Student: The target is a putative flagella synthesis protein from Salinisphaera.

Target sequence: MNDPFAINLQQHHDALGEFMTLLETEQSLFTDAPVAVDALARLTERKAAQAKTLEQLDGQRRAILHERGYSTDRDGASQLAGALEQDALWQALLERIEAARMQNQINGLAIGTRLDHTNRTLSFLQRETGQTLYGPNGRTRAFGSNHSLRNGV

Starting minibinder: MLEELLEEVEVLAEILEEYVEYAERFFNFFFLDDEPEDIRENPAMRREWARQVRRLRELLERYRRFRRRRRRRRRRRR

Tutor: All the structures and binding effects here come from computation, not measurement.

Student: The first step changes the binder with L12->F, A23->R and P36->E. L12 touches target T118, A23 grazes target K47, N104 and I111, and P36 has no steady partner. Is this a gain or a loss for binding?

Tutor: A predicted gain, so this becomes the working design. F12 meets target V35, while E36 stays free. R23 forms a salt bridge with target E26 and hydrogen-bonds to N104, despite positive K47 nearby. Arginine's reach plausibly helps, though the three changes share the credit.

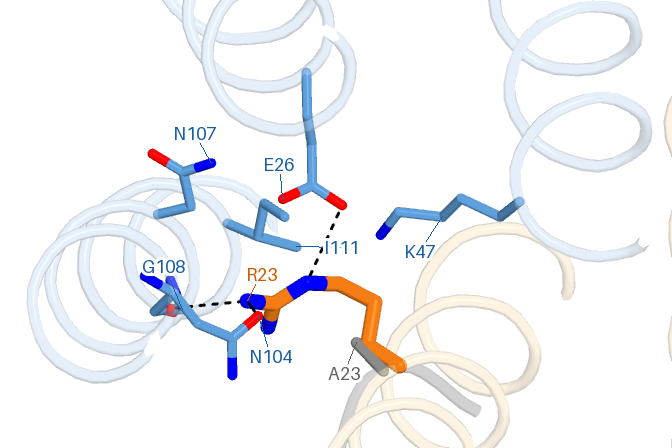
A23->R near target E26, K47 and N104, with the old side chain gray, the new one orange and target residues blue. Only one of the repeated predictions is pictured each time, with dashes for its possible hydrogen bonds; the text follows the consensus of the predictions, so the two can differ.

Student: How do R23->Q and D33->A change affinity? R23 has those polar links, and D33 brushes target R74 and R101.

Tutor: They probably lower it sharply. The pose shifts, A33 touches target R62, and Q23 hydrogen-bonds only to target K47. Neutral glutamine cannot form the salt bridge, which may explain part of the drop.

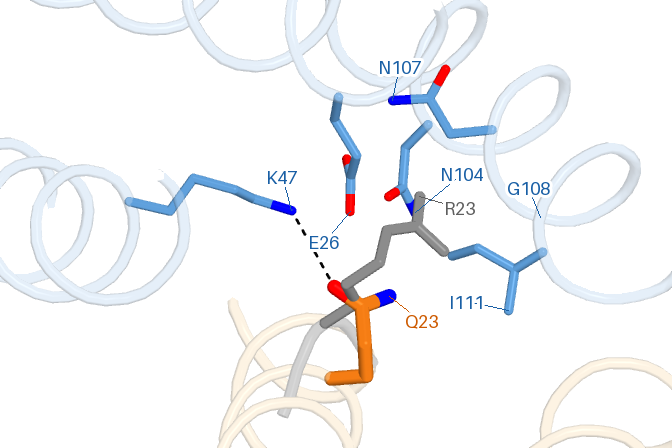
R23->Q with target E26, K47 and N104.

Student: Do A13->M and E37->Q favour binding or disfavour it? A13 grazes target L115, T118 and N119, while E37 pairs with target R62.

Tutor: They strongly disfavour it in the model. The binder moves, M13 only skims target T118, and Q37 has no lasting partner. Either the added bulk or the lost charge could be responsible.

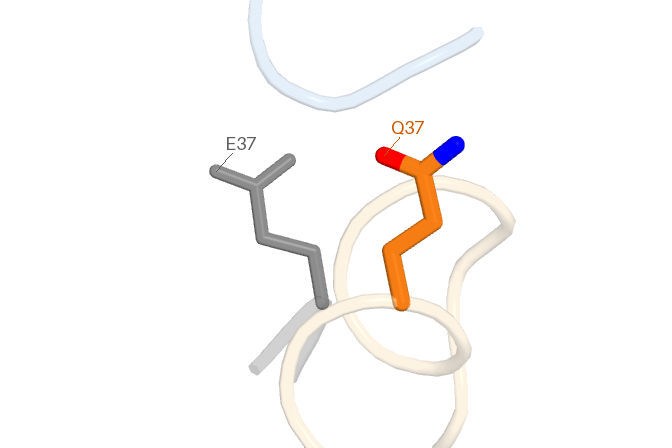
E37->Q, with the old binder laid onto the new pose and no target residue close enough to draw.

Student: Does binding get worse or better with Y19->R, F26->M and F30->W? Y19 hydrogen-bonds to target E26 and lies against target F30, L40 and I111. F26 touches target F19 and K47, and binder F30 touches target A51 and L54.

Tutor: Much worse, most likely. No reliable pose emerges, so there are no new contacts to read. Putting arginine among mostly nonpolar neighbours is one suspect.

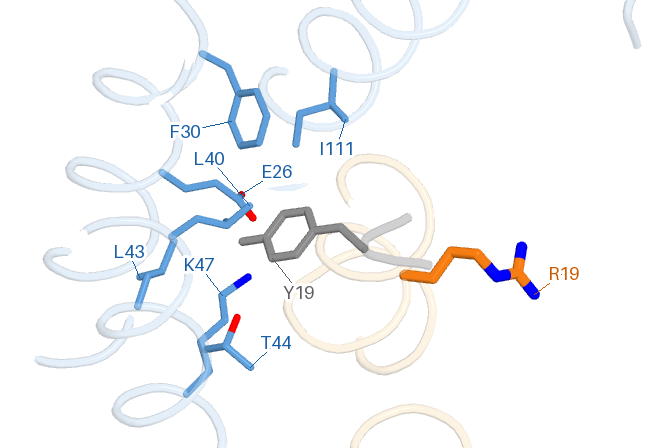
Y19->R laid onto the earlier pose, near target E26, F30 and L40.

Student: Are L5->I, Y22->R and R23->E a gain or a loss? L5 rests on target L125, Y22 hydrogen-bonds to target T44's backbone, and R23 bridges to target E26.

Tutor: A large predicted loss. The pose shifts, I5 and E23 barely reach the target, and R22 loses touch. Target E26 may repel the glutamate, though that change isn't tested alone.

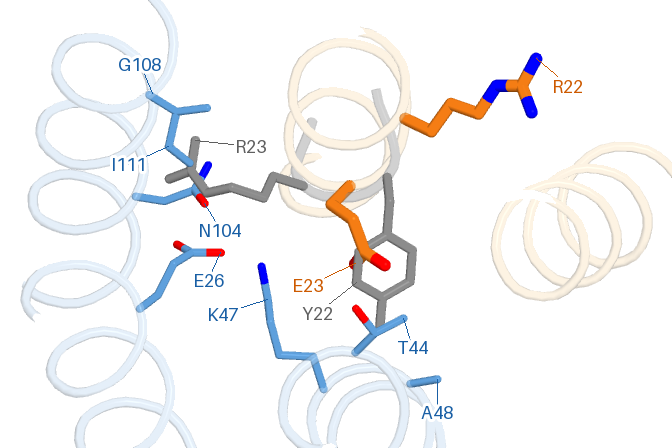
R23->E and Y22->R with target E26, T44 and K47.

Student: What do F26->Y and L32->D do to affinity? F26 lies against target F19 and K47. L32 touches target H12 and I97, with a backbone hydrogen bond to R74.

Tutor: They probably lower it greatly, as the model finds no trustworthy pose. Both add polarity where nonpolar side chains sat, perhaps making burial costly.

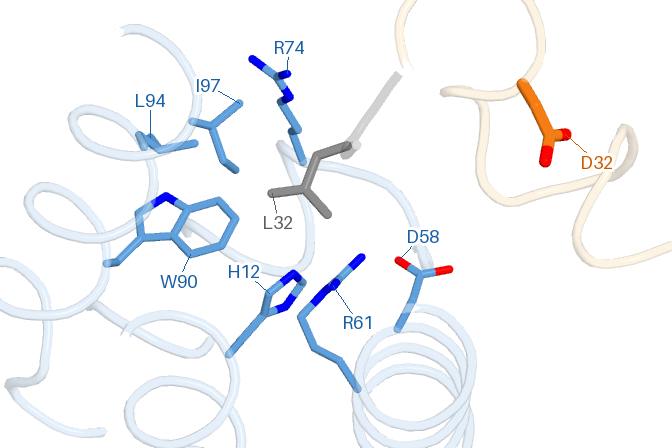
L32->D laid onto the earlier pose, near target H12, R74 and I97.

Student: Do E17->I and W49->L favour binding or disfavour it? E17 touches target L115, while W49 has no steady partner.

Tutor: They favour it, by prediction, and both enter the working design. The pose shifts: I17 sits free, L49 meets target I111, and binder V20 reaches target L115. Leucine may fit this nonpolar patch better than bulky tryptophan.

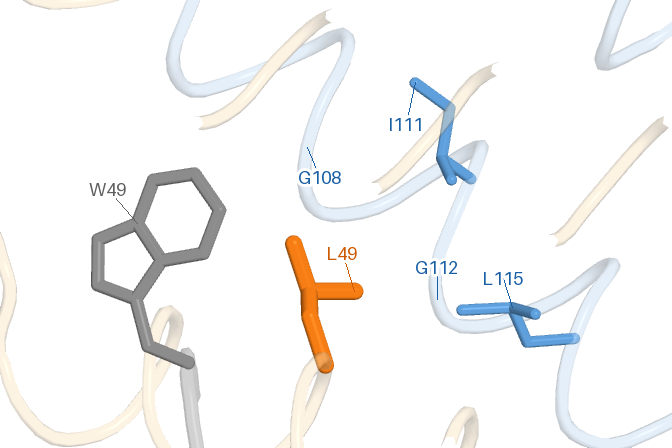
W49->L near target I111 and L115, with the old binder laid onto the new pose.

Student: E14 makes no lasting target contact. Is binding worse or better with E14->Q?

Tutor: Most likely neither, so the working design stands. Q14 also stays clear, which presumably makes the charge unimportant here.

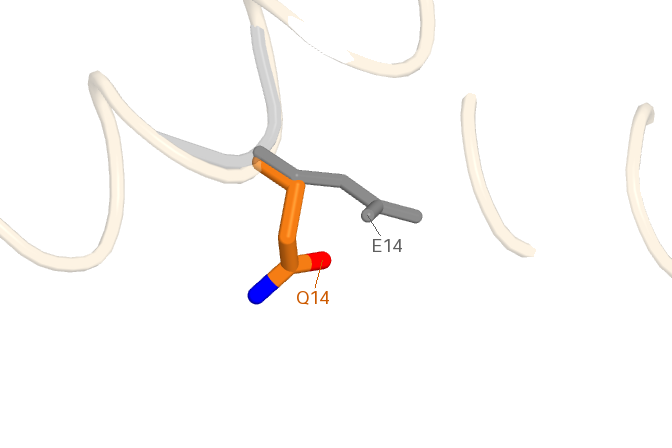
E14->Q, with no target residue close enough to draw.

Student: L56 nestles against target T118 and N119, with a backbone hydrogen bond to the latter. Is L56->Q a gain or a loss?

Tutor: A large loss, the model suggests. Q56 still touches target N119 but loses T118 and the hydrogen bond. Even beside polar residues, leucine's branched nonpolar shape seems to matter.

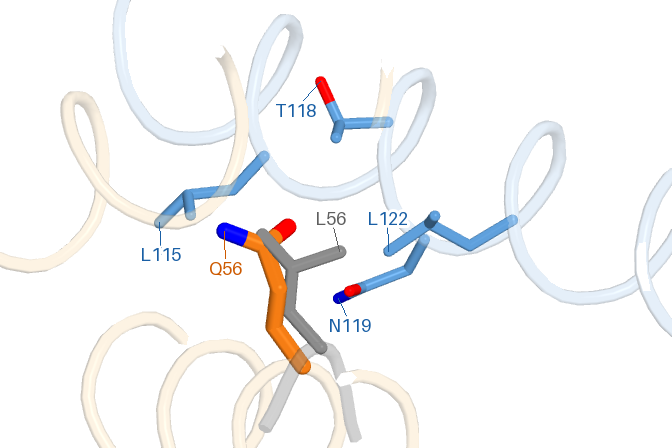
L56->Q with target L115, T118, N119 and L122.

Student: How do F12->Y, Y63->F and F66->M change affinity? F12 touches target V35, R114 and T118, Y63 grazes target Q126 and Q131, and F66 meets target Q131 and L133.

Tutor: They probably lower it. Y12 keeps the same partners, F63 reaches target L122, L125 and Q126, and M66 moves to target T129. Binder L59 loses target Q126, but the contacts offer no clear explanation.

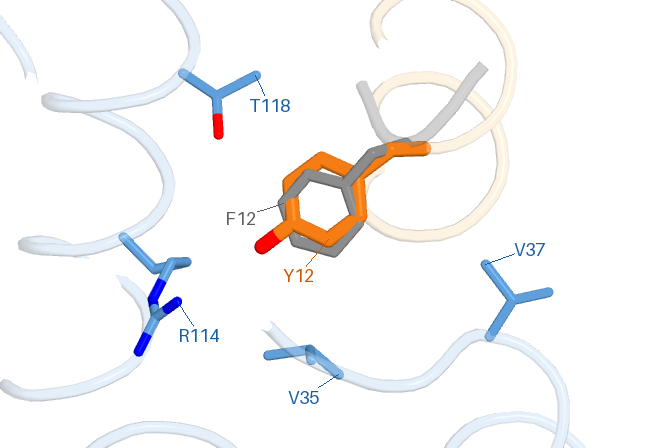
F12->Y with target V35, R114 and T118.

Student: R69 has no steady target partner. Does R69->M favour binding or disfavour it?

Tutor: Neither, in the prediction, so it isn't kept. M69 finds no partner either, apparently leaving its nonpolar surface unused.

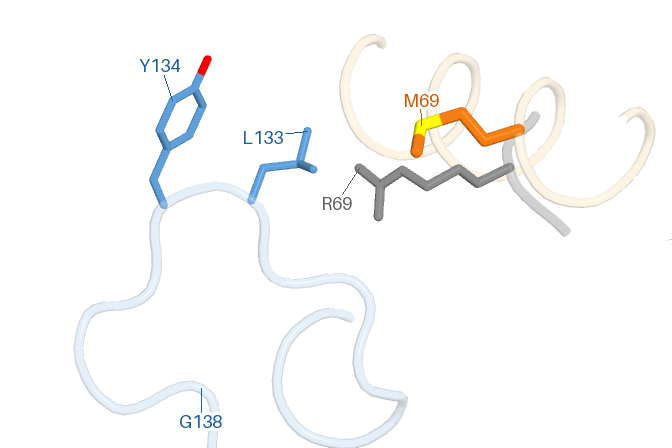
R69->M near target L133 and Y134.

Student: Is binding worse or better with F12->Y and R40->L? F12 sits against target V35, R114 and T118, and R40 skims target Q105.

Tutor: Most likely neither, and the working design stays. Y12 adds a hydrogen bond to target R114, and L40 touches target F19, R101 and N104, yet these bring no net benefit. Tyrosine looks tolerable at 12, hinting that its earlier setback came from the changes at 63 or 66.

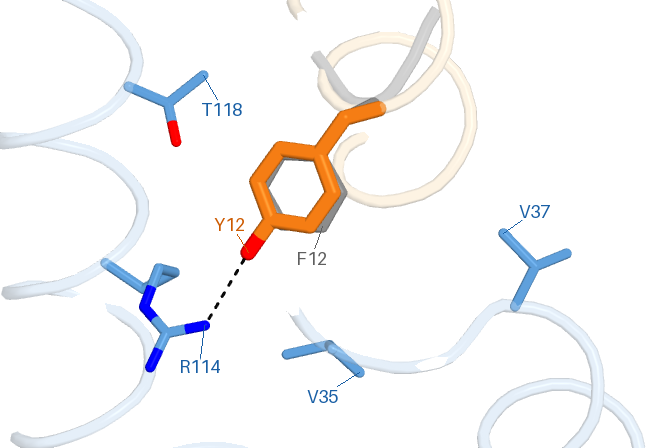
F12->Y beside target V35, R114 and T118.

Student: In the current pose, E37 has no steady contact. Is E37->Y a gain or a loss?

Tutor: A predicted gain, which joins the working design. Y37 hydrogen-bonds to target R74 and lies against L94 and I97. Tyrosine seems suited to this mixed patch, offering a ring for the nonpolar side chains and a hydroxyl for hydrogen bonding.

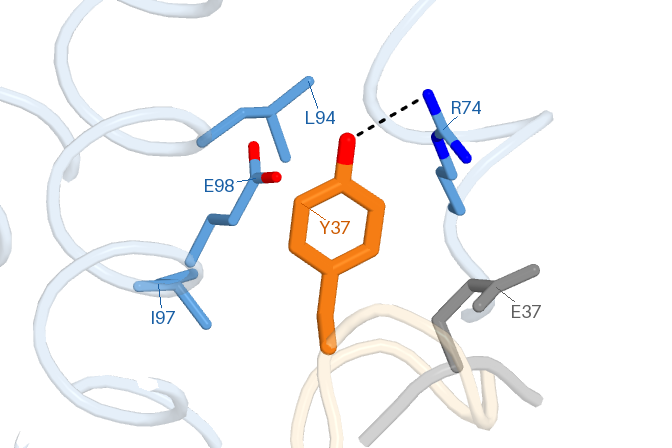
E37->Y near target R74, L94 and I97, with the old binder laid onto the new pose.

Student: What do L2->I, A13->E and E21->R do to affinity? L2 touches target E128, A13 grazes target T118, and E21 is free.

Tutor: They probably lower it steeply. I2 adds target L125, E13 hydrogen-bonds to target N119, and R21 stays free. But the pose shifts, and binder I15 and V20 lose target V37 and L115. Perhaps glutamate crowds position 13.

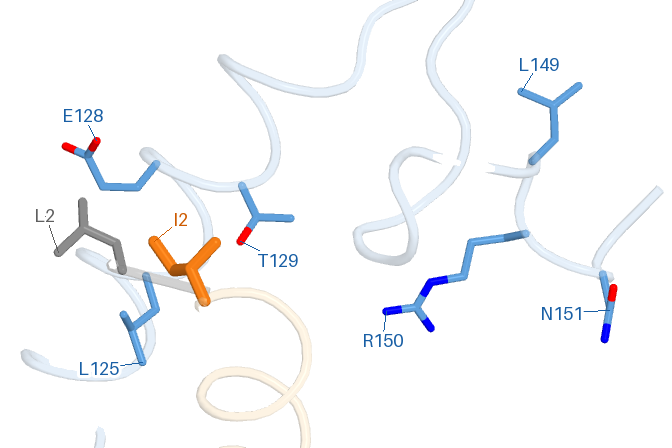
L2->I with target L125, E128 and T129.

Student: Do E21->R and N42->L favour binding or disfavour it? E21 has no partner, and N42 brushes target Q105.

Tutor: They are predicted to disfavour it strongly. Neither new residue holds the target, yet the pose shifts and binder I15 and V20 again lose their partners. The shared E21->R is suspect, though direct contacts don't show why.

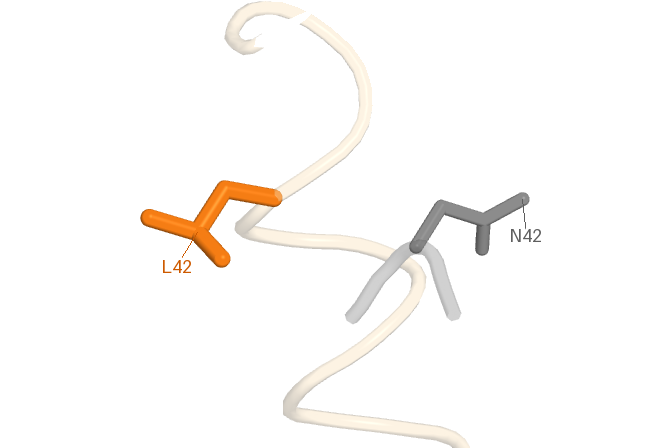
N42->L, with the old binder laid onto the new pose and no target residue close enough to draw.

Student: L49 rests against target I111 and L115. Is binding worse or better with L49->T?

Tutor: Worse, most likely. T49 loses target I111 and only skims L115. Threonine is probably too short and polar, so with tryptophan also missing the patch, a medium nonpolar side chain looks best.

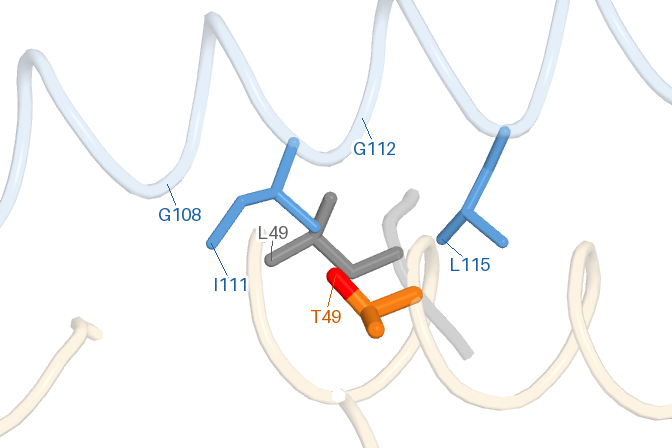
L49->T with target I111 and L115.

Student: Which design is best overall?

Tutor: The one carrying L12->F, E17->I, A23->R, P36->E, E37->Y and W49->L, which is predicted to bind far better than the start.

Its sequence: MLEELLEEVEVFAEILIEYVEYRERFFNFFFLDDEEYDIRENPAMRRELARQVRRLRELLERYRRFRRRRRRRRRRRR

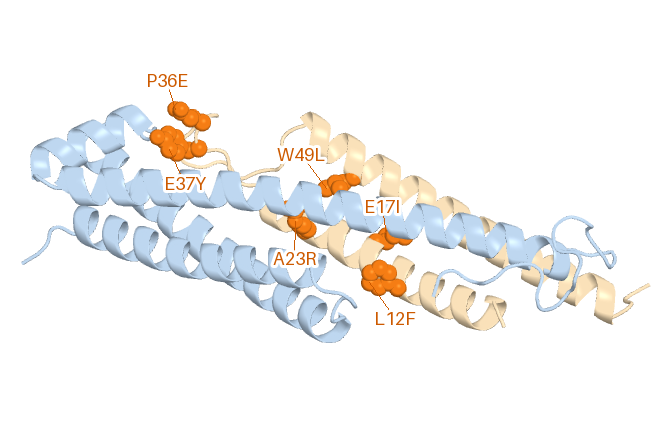
The final complex, with the target pale blue, the binder pale orange and changed side chains as orange spheres.

Student: What does this target want from a binder?

Tutor: The predictions favour leucine at binder 49, against target I111 and L115, leucine at 56, against target T118 and N119, and tyrosine at 37, against target R74, L94 and I97. Single changes support all three.

Grouped changes suggest keeping arginine at 23 for target E26 and N104, rings at 12, 19, 22 and 26, and nonpolar leucine at 32. Binder 14 and 69 appear tolerant.

The predictions argue against polar replacements at 49 and 56 and, less certainly, against losing the positive charge at 23, enlarging A13 or reversing the charge at 21.